# Fitting an antibody to an Acinetobacter Rep protein

A tyrosine in a helix, three places after a proline, is the landmark of this site on an Initiator Rep protein domain-containing protein from Acinetobacter. The binder is an antibody Fv. Every structure and outcome here comes from prediction, not experiment.

Target: MHSFSVKELDQLIENDLKEKKKSSKLLIGYKLFNDLMNDPKFYAEVTDSALSATKRKYKNLKIKITTDKYQLHFE

Starting Fv: VH: QVQLVQSGAEVKKPGASVKVSCRASGYTILDYALHWVRQAPGQGLEWMGWSWADDGSTNYTQKFQGRVTLTTDTSINTAYMELSRLRPDDTAVYYCARALEEYFFGPALDPWGQGTLVTVSS VL: QSVLTQPPSASGSPGQSVTISCTGTSNDIRLLRLASWYQHHPGKAPKLMIYEVTKRPSGVPDRFSGSKSGNTASLTVSGLQAEDEADYYCNSALNRRQVVFGGGTKLTVL

The predicted pose of the binder on its target:
């Protein structure tokens, strides 16, 4: 089974930006979040952003971890 | 009120095993990783590992790999740490401690159990 | 022995400020990005004072503050009080799944 990657996430973020949807949040299911945290770049950016704000961010989107295991939703 | 209540003190002989329980209240162990930390007499805090009841995943320091087993019983909201092949230098107070945030495996730990003294002597 | 080094002791008089350091033994500045601090009175459970370098949990007074520069995290206790006399530990993530504690600092209030 193919697992969802940070590269795939980056493509979705790029597509969201191209479509000018003005998203400010990224809702990520907790299992998906843990999978993404295995990527060193995602891990570093998420953990570094915690130092500068009360919310964790990835590519300027605020991260909300949700109880739906594999949710991925732009808001 | 979130609480972690641990089982009582134990005295063991070298070569035996010990199993310490940690009963959680005020939250479900399915949502938060549970860490185990020990402190030998005159020593600092030593991280042993964590478990997560949702999927049964665990991580241990290399020092304890092969001797420590972390398990959970979700029906009674309780976690267990079992340490085998005990040596006198395993004498320590053993703490369970909850990850601060659900679904995040960072090093912040709150709350802590009251601790369980395990004494290993001949 | 720990990858996080703390001074073994620190002291200050009531009302003063004391800063306790926690330094990674390598030049890996990423080691301290998730640093947390714990107060430990003998016979009691450790208490979380600071997490994610600068953040205070609810109920921790604002005279406890944290900071980081390079591969050193710091805990500052201002307005020192007698009950602040305790052992203080830092910890951080060694990697995505592993945690390490510093060796601890005994704070004495003179």
């Amino acid at each position: 089974m193919h697992s969802f990657s940070v590269k795939e996430l980056d493509q979705l973020i790029e597509n969201d930006l191209k479509e000018k949807k003005k998203s400010s949040k990224l809702l990520i299911g907790y299992k998906l979040f843990n999978d993404l945290m295995n990527d060193p770049k995602f891990y570093a950016e998420v953990t570094d952003s915690a130092l500068s704000a009360t919310k964790r961010k990835y590519k300027n989107l605020k991260i909300k971890i949700t109880t739906d295991k594999y949710q991925l939703h732009f808001e | 009120q979130v609480q972690l209540v641990q089982s009582g003190a134990e005295v063991k002989k070298p070569g035996a095993s010990v199993k310490v329980s940690c009963r959680a209240s005020g939250y479900t162990i399915l949502d938060y990783a549970l860490h185990w930390v020990r402190q030998a007499p005159g020593q600092g805090l030593e991280w042993m590992g964590w478990s997560w009841a949702d999927d049964g995943s665990t991580n241990y320091t290399q020092k304890f790999q092969g001797r420590v087993t972390l398990t959970t019983d979700t029906s009674i909201n309780t976690a267990y740490m079992e340490l085998s092949r005990l040596r006198p230098d395993d004498t320590a107070v053993y703490y369970c401690a909850r990850a601060l945030e659900e679904y995040f495996f960072g090093p912040a730990l709150d709350p802590w159990g009251q601790g369980t003294l395990v004494t290993v002597s001949s | 022995q720990s990858v996080l080094t703390q001074p073994p002791s620190a002291s200050g008089s009531p009302g003063q400020s004391v800063t306790i350091s926690c330094t990674g033994t390598s030049n890996d500045i990423r080691l301290l990005r998730l640093a947390s601090w714990y107060q430990h009175h003998p016979g009691k459970a450790p208490k979380l004072m600071i997490y994610e370098v600068t953040k205070r949990p609810s109920g921790v007074p604002d005279r406890f503050s944290g900071s980081k520069s390079g591969n050193t995290a710091s805990l500052t206790v201002s307005g020192l009080q007698a009950e602040d006399e305790a052992d203080y530990y830092c910890n951080s993530a060694l990697n995505r799944r592993q945690v390490v504690f510093g060796g601890g600092t005994k704070l004495t209030v003179l």

That tyrosine is Tyr43. Antibody residues are marked HC (heavy chain) or LC (light chain) and numbered sequentially along each; unmarked residues are the target's. Each step mutates the template, the best design so far.

## The helical surface

Problem: The starting Fv has no reliable pose. What do HC D31K and LC R96Y do?

Solution: Predicted affinity increases greatly, and this becomes the template. LC Tyr96, in CDR3, hydrogen-bonds to Asn34 and lies against Asn34, Met37 and Tyr43. HC Lys31, in CDR1, makes no lasting contact, suggesting the tyrosine matters more.

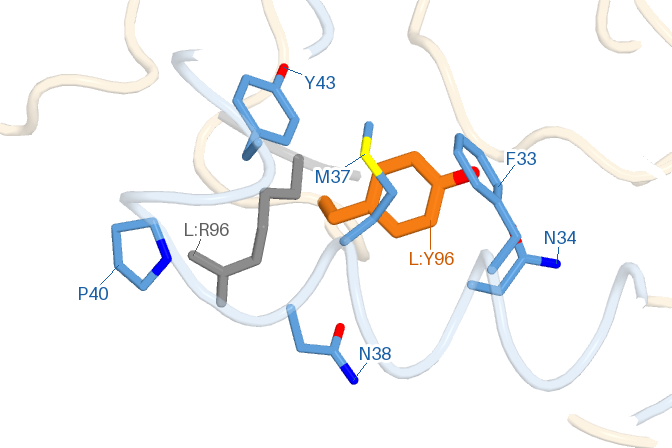
LC R96Y near Asn34, Met37 and Tyr43, with the old side chain gray, the new orange and the target blue. Dashes in these pictures mark polar contacts in a single prediction; only those that persist from model to model count as bonds in the text.

Problem: How do HC F105P and LC I29V fare?

Solution: They are expected to hurt badly. HC Phe105, in CDR3, rests on Asn34, and LC Ile29, in CDR1, on Pro40. Neither smaller replacement keeps its contact, probably for lack of reach.

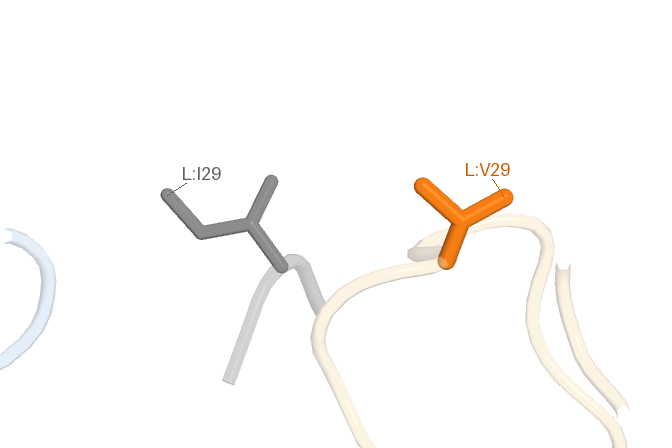
LC I29V, with no target residue near enough to draw.

## Around Tyr30 and Asn38

Problem: What follows from HC D54W and LC R97K?

Solution: Predicted affinity decreases. HC Asp54, in CDR2, hydrogen-bonds to Tyr30 and pairs with Lys31; tryptophan only packs against Tyr30 and Thr67. LC Arg97 bonds with the Asn34 backbone, Asp35 and Asn38, whereas lysine, with fewer hydrogen-bond donors, merely grazes Asn34.

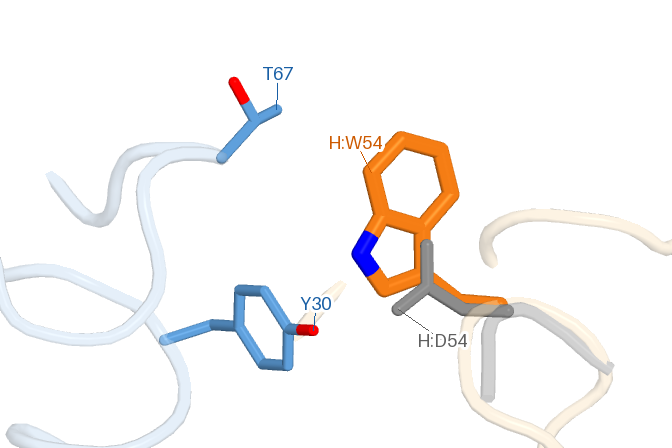
HC D54W beside Tyr30 and Thr67.

Problem: What about HC D54V, HC Y103F and LC A93Y?

Solution: The trio is expected to hurt. HC Phe103 extends from Tyr30 to Ile65 and Thr67, and LC Tyr93 meets Tyr43. However, valine cannot make HC Asp54's polar bonds, and LC Arg97 loses its hydrogen bonds. Those losses may outweigh the added packing.

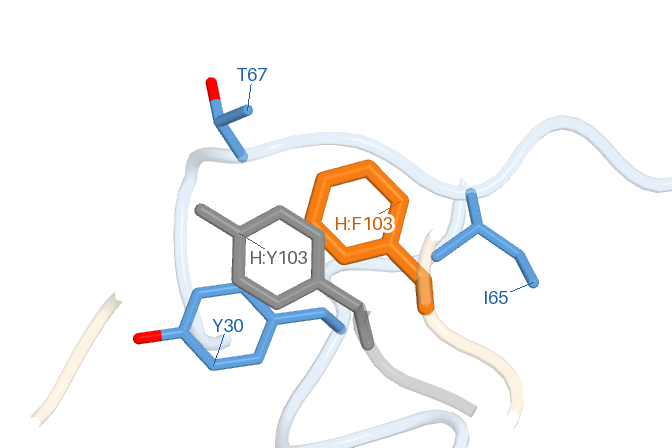
HC Y103F among Tyr30, Ile65 and Thr67.

Problem: Where do HC Y103G, LC R30N and LC R97G lead?

Solution: Predicted affinity decreases sharply, and no dependable pose remains. The glycines remove the side chains touching Tyr30 and Asn38, while asparagine shortens the one covering Pro40 and Tyr43. No single loss can be blamed.

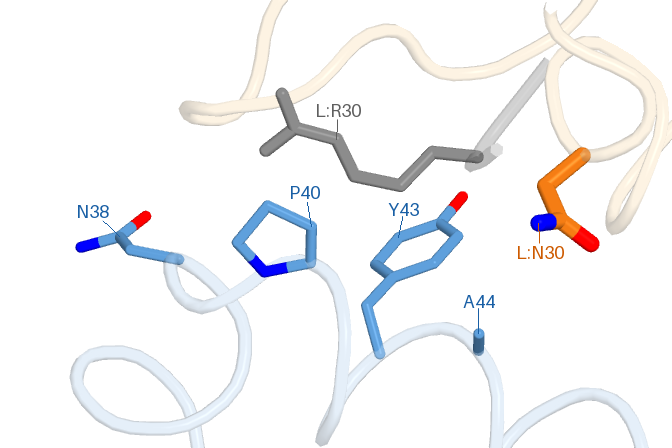
LC R30N overlaid on the template's pose, near Pro40 and Tyr43.

## LC loops and HC CDR3

Problem: Does LC K55I matter?

Solution: Predicted affinity is essentially unchanged, so the template stays. This CDR2 lysine only brushes Ala50, and isoleucine finds no steady partner, as suits a position on the rim.

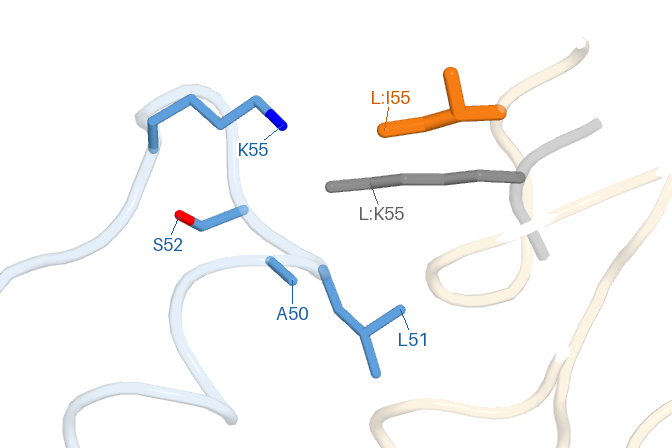
LC K55I near Ala50 and Leu51.

Problem: What happens with HC F105Q and LC Y96F?

Solution: The pair is expected to hurt severely. Glutamine scarcely reaches Asn34, where HC Phe105 packed. LC Phe96 lacks the tyrosine's hydroxyl and loses its hold on Asn34, Met37 and Tyr43 as the pose shifts. Either mutation could be responsible.

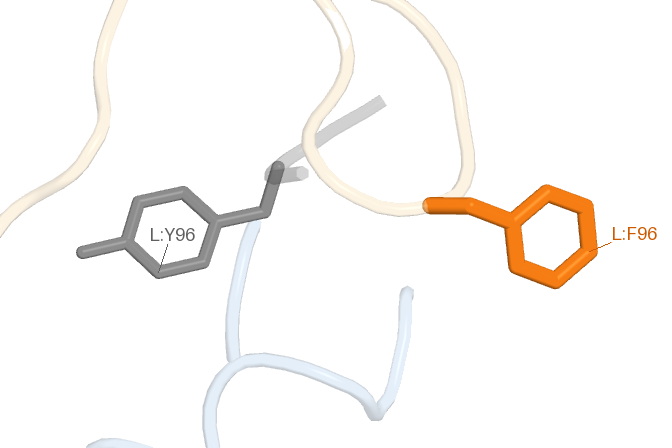
LC Y96F, with no target residue within drawing range.

Problem: How does the Fv respond to LC R30Y, R33P and E52G?

Solution: Predicted affinity decreases steeply, leaving the pose uncertain. In the template, LC Arg30 covers Pro40 and Tyr43, LC Arg33 packs against Tyr43 and Ala44 and pairs with Asp48, and LC Glu52 pairs with Arg56. Removing both salt bridges plausibly contributes, and proline may distort CDR1.

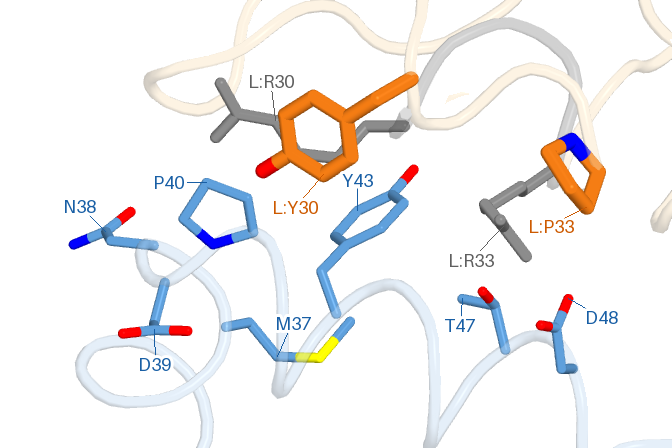
LC R33P and R30Y overlaid on the template's pose, near Pro40, Tyr43 and Asp48.

Problem: What comes of HC Y103F, F104I and F105P, all in CDR3?

Solution: They are expected to hurt. HC Phe103 again adds Ile65 and Thr67, and HC Ile104 keeps the old contacts with Phe33 and Arg56. HC Pro105 hardly meets Asn34, making it the likeliest cause, though unproven.

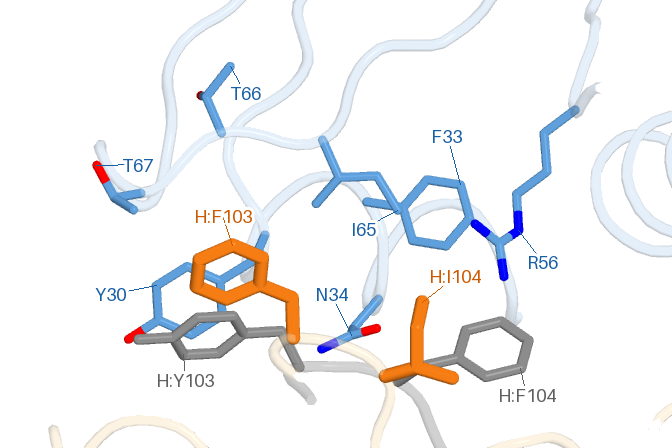
HC Y103F and F104I near Tyr30, Phe33, Arg56 and Ile65.

Problem: What is the effect of LC R30F and R33M?

Solution: A large decrease in predicted affinity, with no trustworthy pose. Both replacements could in principle pack near Tyr43 as the arginines do, but neutral methionine cannot form the salt bridge to Asp48.

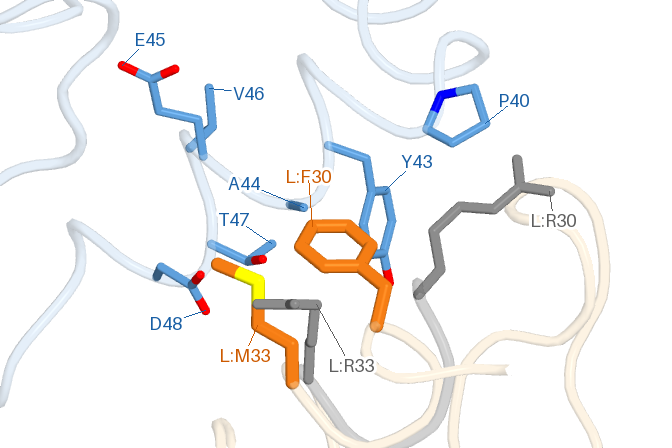
LC R33M and R30F overlaid on the template's pose, near Tyr43 and Asp48.

Problem: And LC R30Q with LC Y96V?

Solution: These are expected to hurt greatly, and the model cannot place the Fv confidently. Both original residues touch Tyr43. Glutamine is shorter than arginine, and valine is probably too small to span Asn34, Met37 and Tyr43.

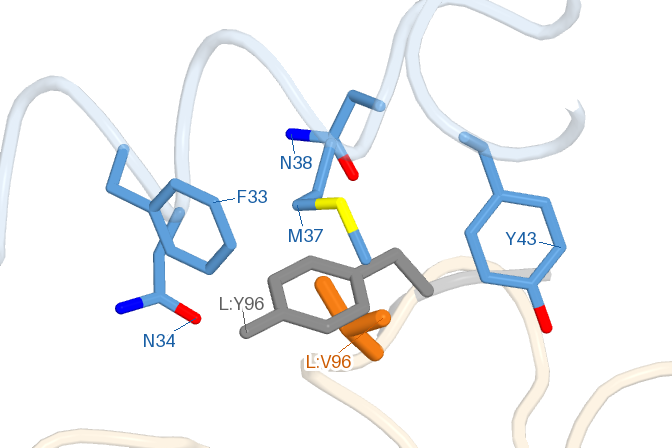
LC Y96V near Asn34, Met37 and Tyr43.

## The faces around Tyr30 and Tyr43

Problem: What does HC Y103L do alone?

Solution: Predicted affinity increases, giving a new template. Tyrosine touches only Tyr30; leucine also reaches Ile65, Thr66 and Thr67, so its compact, branched shape seems to fit better. HC Trp52 gains a hydrogen bond to Tyr30, and HC Asp54 a salt bridge to Lys69. LC Tyr96 picks up Phe33 and loses its hydrogen bond to Asn34, which appears dispensable.

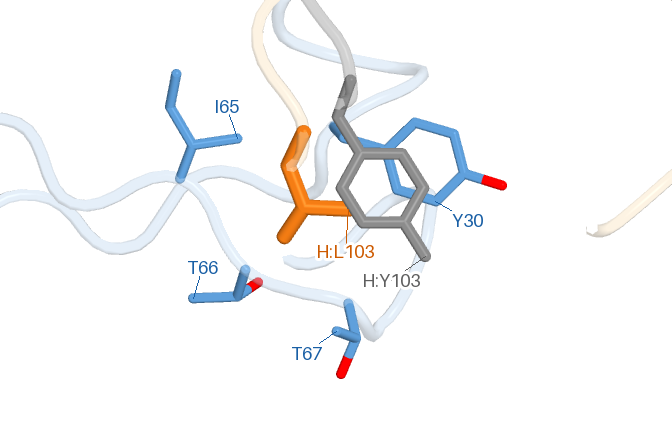
HC Y103L among Tyr30, Ile65, Thr66 and Thr67.

Problem: How does LC L34D fare?

Solution: It is expected to hurt badly. This CDR1 leucine packs against Tyr43 and Thr47. Aspartate trades that for a hydrogen bond to Tyr43, probably too little to repay placing a charge on a largely nonpolar surface.

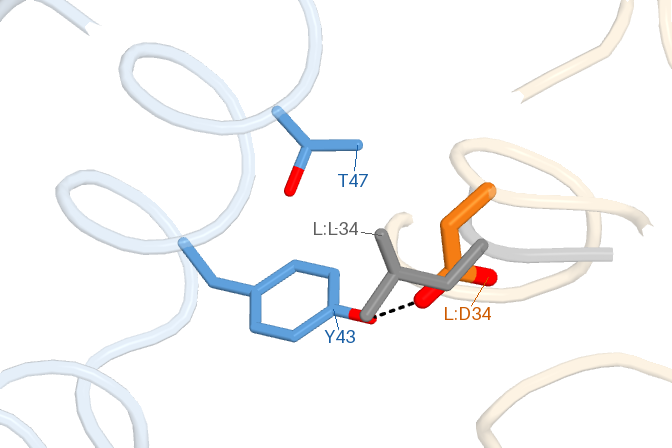
LC L34D beside Tyr43 and Thr47.

Problem: What if LC Y96R restores the starting arginine?

Solution: Predicted affinity decreases sharply, and the pose becomes unreliable. The ring's packing against Phe33, Asn34, Met37 and Tyr43 apparently cannot be matched by a flexible, charged chain. This isolates LC Tyr96 as an anchor.

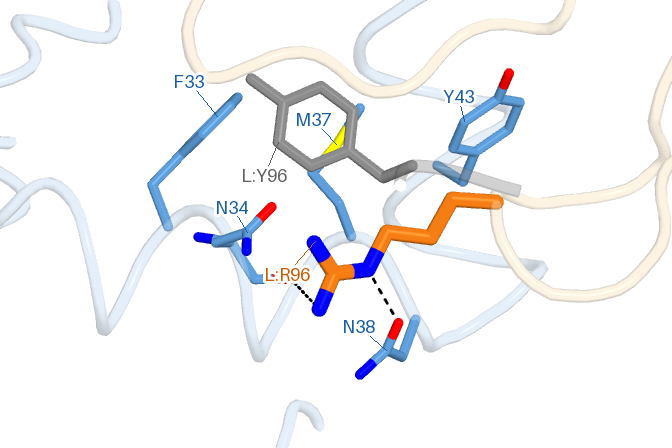
LC Y96R near Phe33, Met37 and Tyr43.

Problem: What do HC I29F, LC R30F and LC E52D bring?

Solution: Together they are expected to help, and all are kept. HC position 29 has no steady contact either way. LC Phe30 still covers Pro40 and Tyr43, without arginine's hydrogen bond to the Asn38 backbone, and LC Asp52 retains the Arg56 salt bridge. LC Ile29 gains Ala44, and LC Lys55 bonds to the Ala53 backbone. No one mutation earns the credit, but tolerance of LC Phe30 here points to R33M in the earlier pairing.

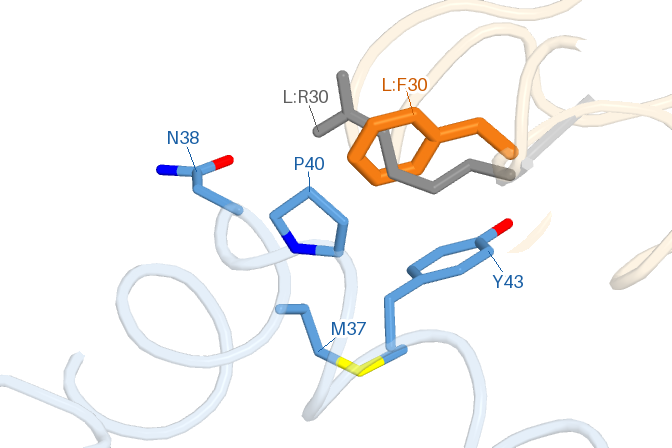
LC R30F beside Pro40 and Tyr43.

## What the target wants

This last template is the best design, with a confident pose and far higher predicted affinity than the start. It carries HC I29F, D31K and Y103L, and LC R30F, E52D and R96Y.

Final Fv: VH: QVQLVQSGAEVKKPGASVKVSCRASGYTFLKYALHWVRQAPGQGLEWMGWSWADDGSTNYTQKFQGRVTLTTDTSINTAYMELSRLRPDDTAVYYCARALEELFFGPALDPWGQGTLVTVSS VL: QSVLTQPPSASGSPGQSVTISCTGTSNDIFLLRLASWYQHHPGKAPKLMIYDVTKRPSGVPDRFSGSKSGNTASLTVSGLQAEDEADYYCNSALNYRQVVFGGGTKLTVL

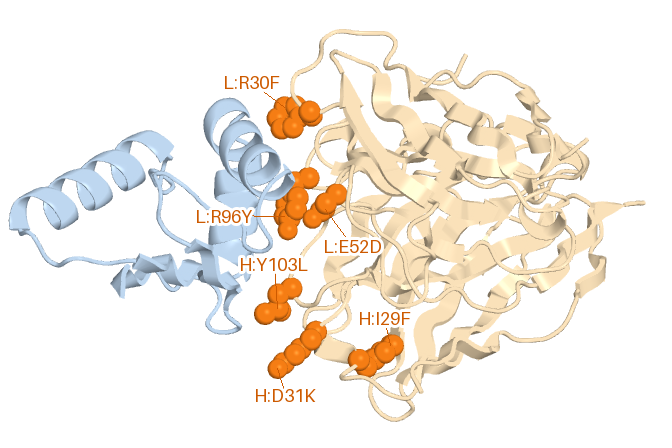
The final complex, target pale blue and binder pale orange, with mutated side chains as orange spheres.

The predictions favor nonpolar packing around Tyr43, from tyrosine at LC 96 and leucine at LC 34, with phenylalanine fitting at LC 30. They also favor leucine at HC 103, between Tyr30 and Ile65.

Evidence from combined mutations supports keeping HC Phe105 against Asn34 and a polar border: LC Arg33 for Asp48, an acid at LC 52 for Arg56, HC Asp54 for Tyr30 and Lys69, and LC Arg97 for Asn38. The predictions argue against aspartate at LC 34, arginine at LC 96, proline at HC 105, and stripping those border charges.